A binder for this site on trafficking protein particle complex subunit 3, from Lygus hesperus, faced a problem of mixed chemistry. The largely helical surface combined leucine, valine and aromatic side chains, which favor burial away from water, with acidic and polar groups, which are costly to bury without a partner.

Target sequence: MVDTATVSAATSLYNSLEKMNPEVFALLYGALVTQLLQDHHEPSKVNEELFEIGVSVGACLVEEYLARLSIHTCTSFHHVAQSTADAFSIFLGVQAAASAAAADDDWTSFHISFTHNPLNTFVQLPPSVKGLVYSNIYCGALVGALKAISIHAESNFIQDELYGDPVTTLLVVVRPSS

Starting sequence of the 74-residue minibinder: MLEVLEAFIDAIFEFLEKKIQKREDLSEEEKKRKIKRAKKLKKQMKKFLKDEKMSPEDLVKKAINLIVEFFNSN

Predicted complex (target, then binder):
């Protein structure tokens, strides 16, 4: 059964990877955000810069992910969404799930949802940073990873645990290429 | 850990080098000097990531200090 082989491969990858130490990542990321906030007075500019950094991260990590699973192609946007959720689970140590956004059987719009975002572990945000998307690197990583496999998408947060939501949810919208 | 952190470090320094190149207030010699320093700091951070004797606390402290130092050396 294809599902059984896919689960076994993903489990094998999880066990063979050097797991990210979430505390180290969270602290270094926090230092970056702090420095970017000191460079800019506008949280929207920080959001853009975090996204840009994320694009580079995602492009790098997707090559590692695909190579380790020996996956050569994604056959549907449903498979893309599931692989994206699996990648978040593997690289961040979370339990991520994919779901279609709205009643769209094409899966050209989907959600990636998880709890216990590791980047939130050491965050203290002052009120003056209204509009900051603290974990915007994730949206960048999604876009960068998908672009590396020739899928053009946009991504943004629709729920964020840091700002009081019960779950972290990213929206991904695939755009037609010209 | 090492794959994600290495990708993150590479991405940070790629971003910083692009910002330096876009600085209109710097001469080409000043840009070259700052980029050379950025590459040196990147090498130091990647060395810390691969040091098997370094504790996670020491790694974070040293890496944060390098990031802060680069931003403050404007």

The binder met the target mainly through its first and third helices. All structures and outcomes were computed rather than measured, with each effect inferred by comparing predicted interfaces. Every candidate carried substitutions in the binder and was judged against the parent sequence, the best design up to that point.

## Candidate 1: Pro56→Asp and Ile67→Leu

Given Pro56→Asp and Ile67→Leu, both in helix 3, predicted binding rose. Pro56 had only grazed the target's Asn21 and Val24, whereas aspartate rested against Val24. Ile67 had hardly reached the target's Gln35, whereas leucine lay against its Ala31 and Leu32. Leucine branches farther from the backbone than isoleucine, which may have suited this nonpolar patch, although neither substitution was tested alone. The pair entered the parent sequence.

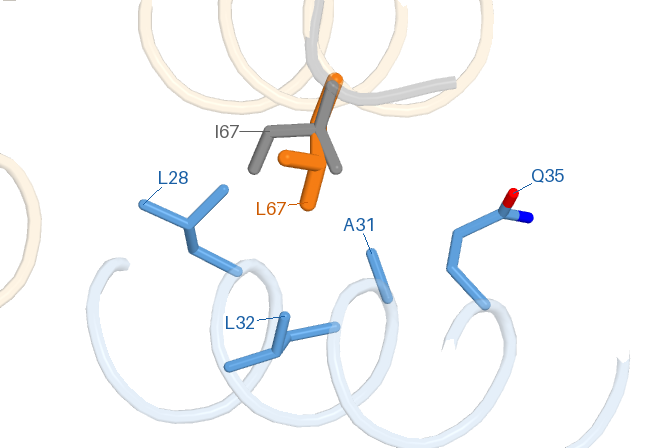
Ile67→Leu near the target's Leu28, Ala31, Leu32 and Gln35, with the old side chain gray, the new one orange and target residues blue. These views use one predicted model apiece and draw its polar contacts as dashes; some don't hold up in repeat predictions, and the text doesn't count them.

## Candidate 2: Glu3→Asp

Put simply, Glu3→Asp left the modelled binder holding the target about as before. In helix 1, Glu3 had formed a salt bridge with the target's Arg68 but also lain against its like-charged Glu64. The shorter aspartate gave up both and merely brushed the target's Leu61, so the lost attraction and relieved repulsion may have cancelled. The parent was retained.

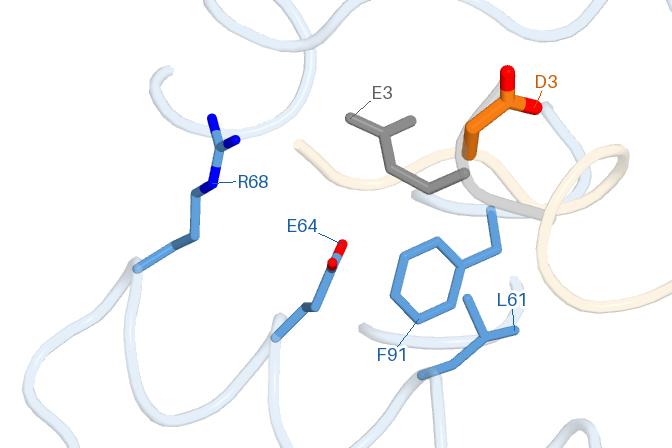
Glu3→Asp with the target's Leu61, Glu64, Arg68 and Phe91.

## Candidate 3: Ala11→Leu

For the Ala11→Leu variant, predicted binding strength shrank sharply. The methyl group of Ala11, in helix 1, had fitted against the target's Ile53, Ser56 and Val57. With leucine, no reliable bound arrangement emerged. The helices probably approached too closely here to admit a larger side chain, however hydrophobic. Alanine stayed.

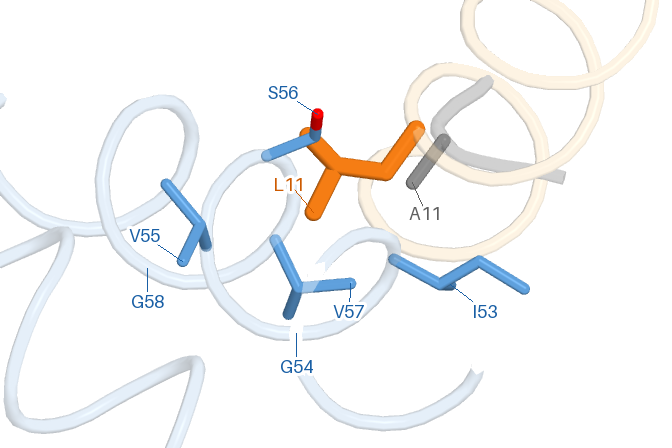
Ala11→Leu laid onto the parent's pose, beside the target's Ile53, Ser56 and Val57.

## Candidate 4: Leu2→Ile

Predicted binding, given Leu2→Ile, stayed about level. Leu2, at the start of helix 1, had no consistent partner in the parent, while isoleucine touched the target's Glu18. A hydrocarbon beside an acidic side chain would be expected to add little, and the substitution was not adopted.

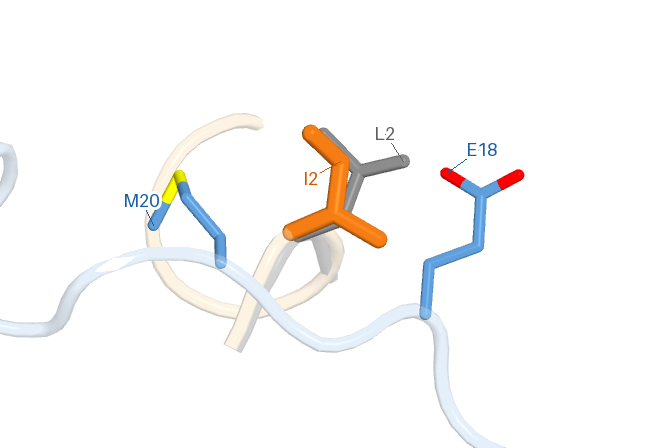
Leu2→Ile near the target's Glu18 and Met20.

## Candidate 5: Val60→Ala

Val60→Ala made the binder stick more tightly in the prediction. Valine, in helix 3, had contacted the target's Val24 and Leu27, and alanine kept only Leu27. Meanwhile the binder's Asp56 came against the target's Asn21, and its Glu3 lost the salt bridge to the target's Arg68. The contacts alone did not explain the gain, but a smaller residue with a stronger helical preference may have let helix 3 settle more comfortably. This candidate became the parent.

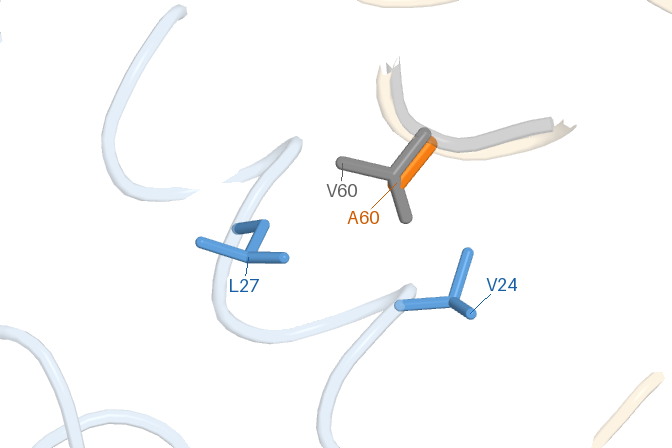
Val60→Ala facing the target's Val24 and Leu27.

## Candidate 6: Glu3→Tyr and Val68→His

With Glu3→Tyr and Val68→His, the computed strength of binding fell. Tyrosine lay against the target's Glu64, where Glu3 had most recently touched its Leu17. In helix 3, histidine made a hydrogen bond to the target's Gln35, which valine had scarcely reached. However, the binder's Met1 lost its packing against the target's Pro22, Phe25 and Leu92. Candidate 2 had lost the same packing without penalty, so the cause remained uncertain. Neither substitution was kept.

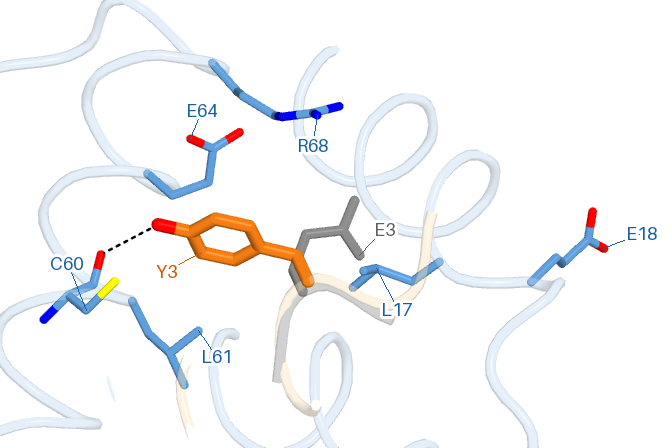
Glu3→Tyr with the target's Leu17, Glu64 and Arg68.

## Candidate 7: Leu2→Lys, Leu5→Val, Phe8→Leu and Ala63→Leu

Given Leu2→Lys, Leu5→Val, Phe8→Leu and Ala63→Leu together, predicted binding rose. At position 2, contact shifted from the target's Glu18 to its Met20, while Val5 preserved leucine's contacts with the target's Met20, Val24 and Phe25. Leu8 kept the target's Phe25, Leu28 and Tyr29 but no longer reached its Leu32, Ile53 and Ile137, as the phenyl ring had. In helix 3, Leu63 packed against the target's Leu28, which alanine had only skimmed.

The binder's Leu49, in helix 2, also gained contact with the target's Met20. Trimming helix 1 while enlarging helix 3 may have improved the joint fit around the target's Leu28, but no single substitution could be credited. All four were carried forward.

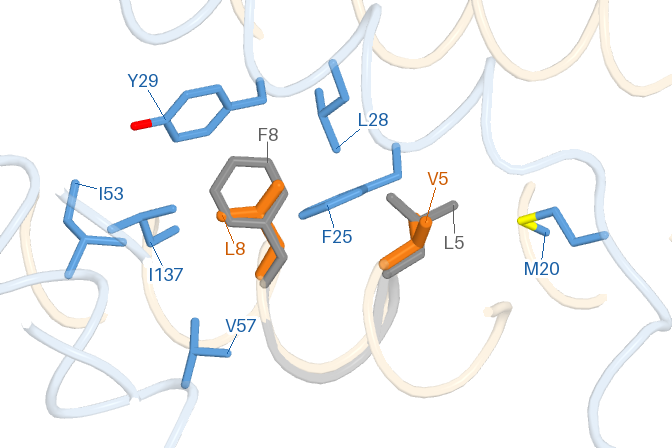
Phe8→Leu and Leu5→Val among the target's Met20, Phe25, Leu28 and Tyr29.

## Candidate 8: Glu14→Ala and Leu63→Ile

Put simply, Glu14→Ala with Leu63→Ile loosened the predicted hold. Alanine could not replace the hydrogen bond from Glu14, in helix 1, to the target's Ser56. Isoleucine still met the target's Leu28, but the binder's nearby Ala60 lost the target's Leu27. Either the missing hydrogen bond or the altered branching could have been responsible, and a new salt bridge from the binder's Lys18 to the target's Glu52 did not compensate. The parent stood.

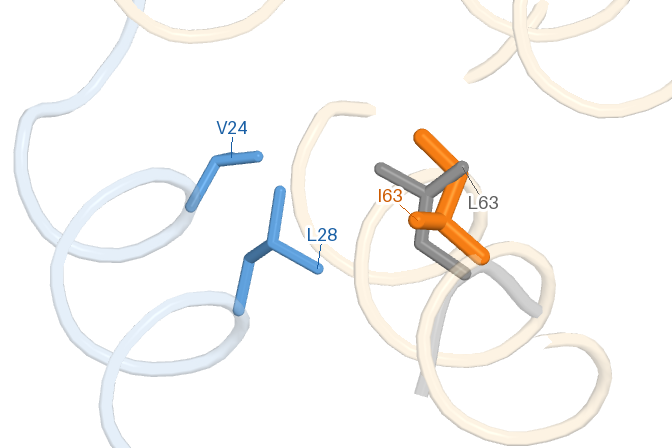
Leu63→Ile beside the target's Val24 and Leu28.

## Candidate 9: Leu8→Lys, Asp56→Ser, Leu59→Met and Asn72→Gln

For the variant with Leu8→Lys, Asp56→Ser, Leu59→Met and Asn72→Gln, predicted binding weakened greatly, and the binder could not be placed with confidence. In the parent, Asp56 had hydrogen-bonded to the backbone of the target's Asn21, Leu59 had covered its Met20 and Val24, and Asn72 had barely approached its Gln35. The likeliest liability was a charged lysine where Leu8 had nestled among the target's Phe25, Leu28 and Tyr29, though this was not isolated. The set was discarded.

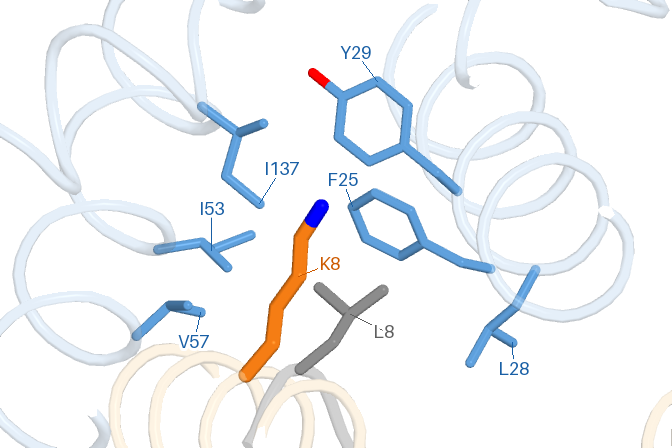
Leu8→Lys laid onto the parent's pose, near the target's Phe25, Leu28 and Tyr29.

## Candidate 10: Phe71→Met

With Phe71→Met, modelled binding was essentially unchanged. Near the end of helix 3, the ring had lain across the target's Gln35, Leu36 and Asp39, whereas methionine met its Leu32 and Gln35. A flexible nonpolar chain apparently served as well as an aromatic one on this partly polar edge. The parent kept phenylalanine.

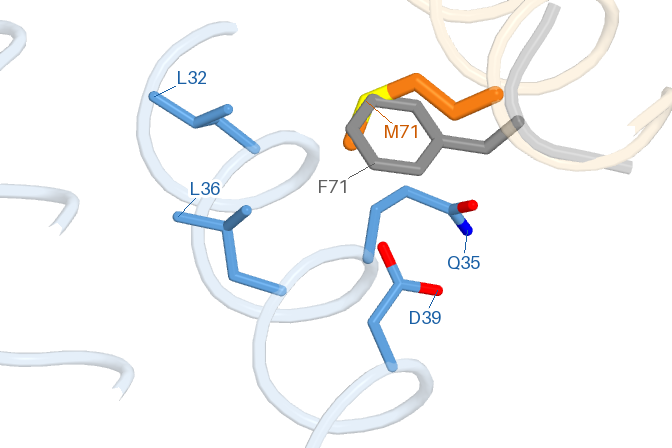
Phe71→Met with the target's Leu32, Gln35, Leu36 and Asp39.

## Candidate 11: Ile9→Phe, Asp56→Met, Leu67→His and Phe71→Met

Combining Ile9→Phe, Asp56→Met, Leu67→His and Phe71→Met made the predicted grip far weaker. Position 9 only brushed the target's Leu28 with either residue. Met56 lay against the target's Glu23 and Val24 without aspartate's hydrogen bond to Asn21. His67 left the target's Ala31 and Leu32 for its Gln35, which Met71 barely reached. The binder's Leu49 and Leu59 also lost the target's Met20. Because Phe71→Met alone had been neutral, the loosening more plausibly arose at positions 56 and 67. None was adopted.

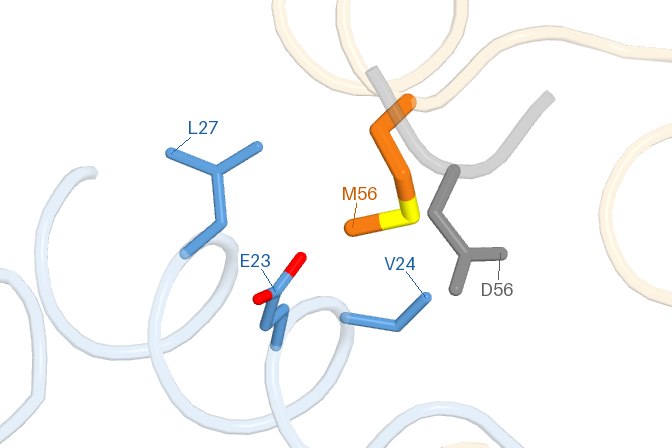
Asp56→Met near the target's Glu23, Val24 and Leu27, with the old binder laid onto the new pose.

## Candidate 12: Ala11→Leu

When Ala11→Leu was made in the current parent, predicted binding strength again collapsed. Alanine had sat against the target's Ile53 and Ser56, and leucine yielded no dependable pose. The intervening substitutions, including the smaller residue at binder position 8, had apparently opened no room. Alanine was retained.

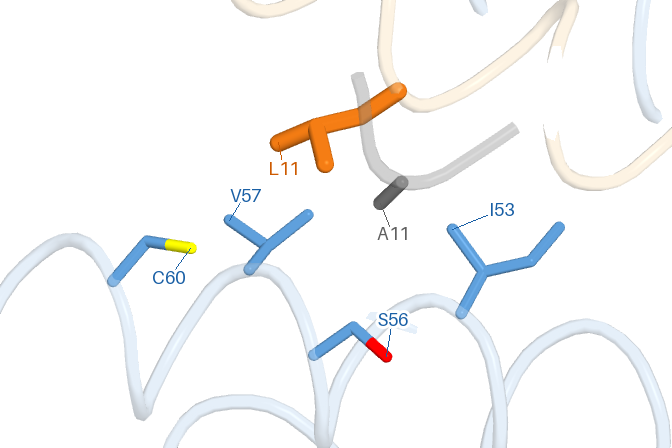
Ala11→Leu with the target's Ile53, Ser56, Val57 and Cys60.

## Candidate 13: Lys18→Glu and Leu63→Ile

Given Lys18→Glu and Leu63→Ile, predicted binding dropped steeply. Lys18, in helix 1, had made only marginal contact with the target's Glu52, but glutamate placed a like charge beside it. Ile63 kept the target's Leu28, while the binder's Leu49, Leu59 and Ala60 lost the target's Met20, Val24 and Leu27, respectively. The drop exceeded that of candidate 8, which shared Leu63→Ile, suggesting an added cost from repulsion. The parent was unchanged.

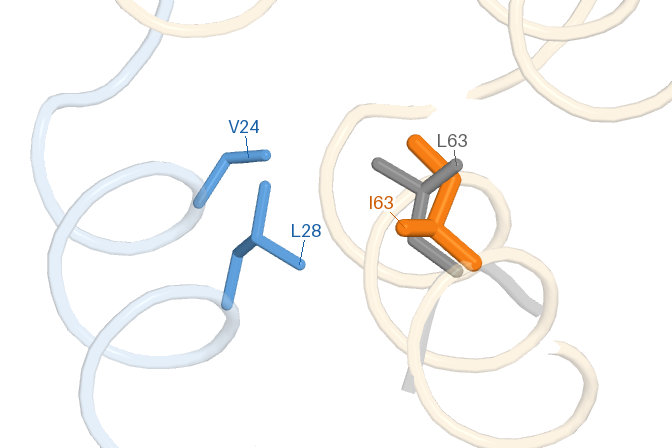
Leu63→Ile with the target's Val24 and Leu28.

## Candidate 14: Leu8→Arg, Ala11→Lys, Phe15→Arg and Lys19→Arg

Leu8→Arg, Ala11→Lys, Phe15→Arg and Lys19→Arg together made the binder stick far less tightly in the model, with no credible placement. Phe15 had covered the target's Glu49, Glu52 and Ile53, and Lys19 had formed a salt bridge with its Glu49. Those acids might accommodate arginine, but long, charged side chains at the nonpolar position 8 and the cramped position 11 probably outweighed any attraction. The set was rejected.

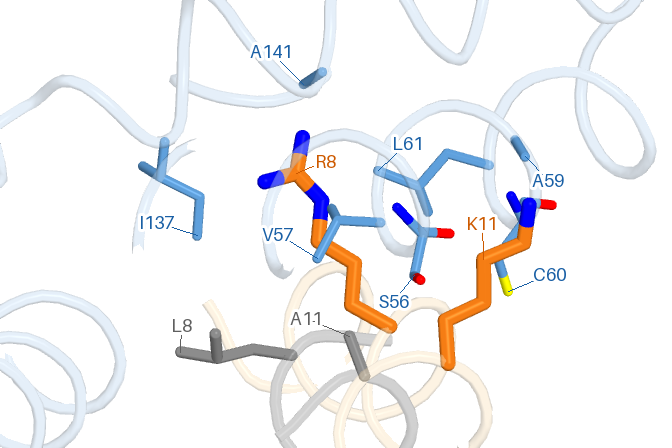
Leu8→Arg and Ala11→Lys laid onto the parent's pose, near the target's Ser56, Val57, Leu61 and Ile137.

## Candidate 15: Val5→Leu and Leu67→Val

For the variant with Val5→Leu and Leu67→Val, computed binding strength shrank. The restored Leu5 kept the target's Val24 and Phe25 but exchanged its Met20 for Leu28. Val67 lost the target's Ala31 and Leu32 and only grazed its Leu28 and Gln35, and the binder's Asp56 lost its hydrogen bond to the target's Asn21. Valine was probably too short at position 67, although a contribution from position 5 could not be excluded. Neither substitution was kept.

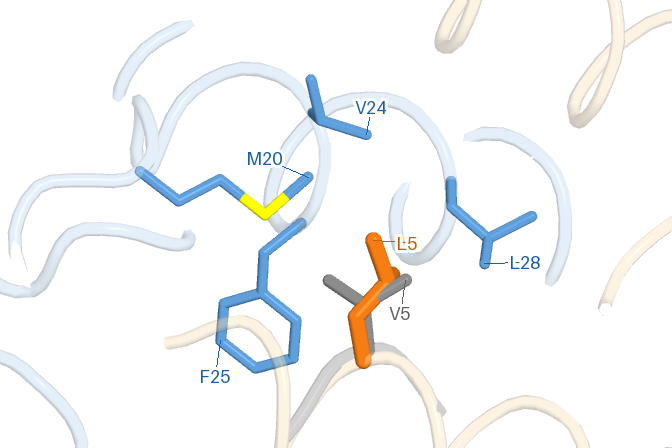
Val5→Leu among the target's Met20, Val24, Phe25 and Leu28.

## Candidate 16: Val4→Ser, Ile12→Val, Lys18→Phe and Leu59→Lys

With Val4→Ser, Ile12→Val, Lys18→Phe and Leu59→Lys, predicted binding fell a long way. Ser4 retained the target's Phe25 but lost its Phe91, while Val12 kept the target's Leu32 and added Ile53. Phe18 found no lasting partner in place of lysine's slight contact with the target's Glu52. Lys59 gave up leucine's packing on the target's Met20 and Val24. Polar replacements at the nonpolar positions 4 and 59 were the most plausible cause, and the parent was retained.

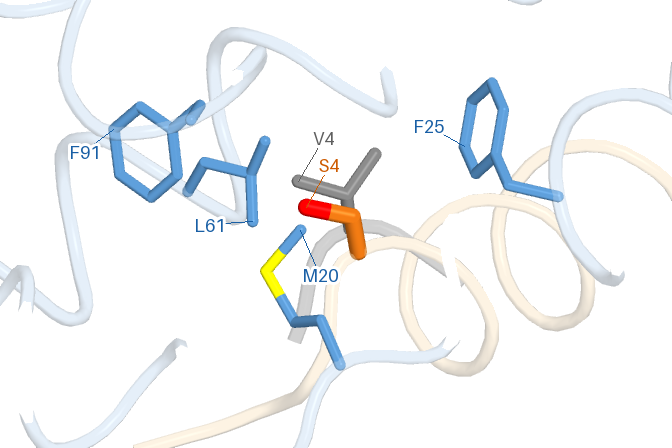
Val4→Ser with the target's Met20, Phe25, Leu61 and Phe91.

## The resulting design

Candidate 7 was the best design overall, with a confidently modelled interface and far stronger predicted binding than the start. It carried Leu2→Lys, Leu5→Val, Phe8→Leu, Pro56→Asp, Val60→Ala, Ala63→Leu and Ile67→Leu.

Final sequence: MKEVVEALIDAIFEFLEKKIQKREDLSEEEKKRKIKRAKKLKKQMKKFLKDEKMSDEDLAKKLINLLVEFFNSN

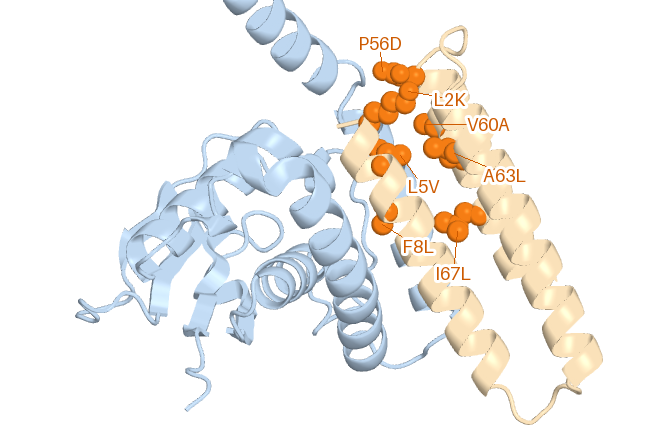
The whole final complex, with the target pale blue, the binder pale orange and side chains that differ from the start shown as orange spheres.

The predictions favored a nonpolar core of carefully matched sizes. On binder helix 1, Val4, Val5 and Leu8 surrounded the target's Phe25, with Ile12 on its Leu32 and Phe15 on its Ile53. On helix 3, leucines at positions 59, 63 and 67 covered the target's Met20, Val24, Leu28, Ala31 and Leu32. Single substitutions gave the clearest evidence: alanine was strongly preferred to leucine at position 11 and outperformed valine at position 60, while position 71 accepted phenylalanine or methionine and positions 2 and 3 tolerated conservative changes.

Around this core, the favored design paired binder Glu14 with target Ser56, binder Lys19 with target Glu49, and binder Asp56 with the backbone of target Asn21. The predictions argued most firmly against bulk at position 11. More tentatively, since the substitutions came in groups, they disfavored polar or charged residues at positions 4, 8, 59 and 67, β-branched residues at 63 and 67, and an acid at position 18 beside the target's Glu52.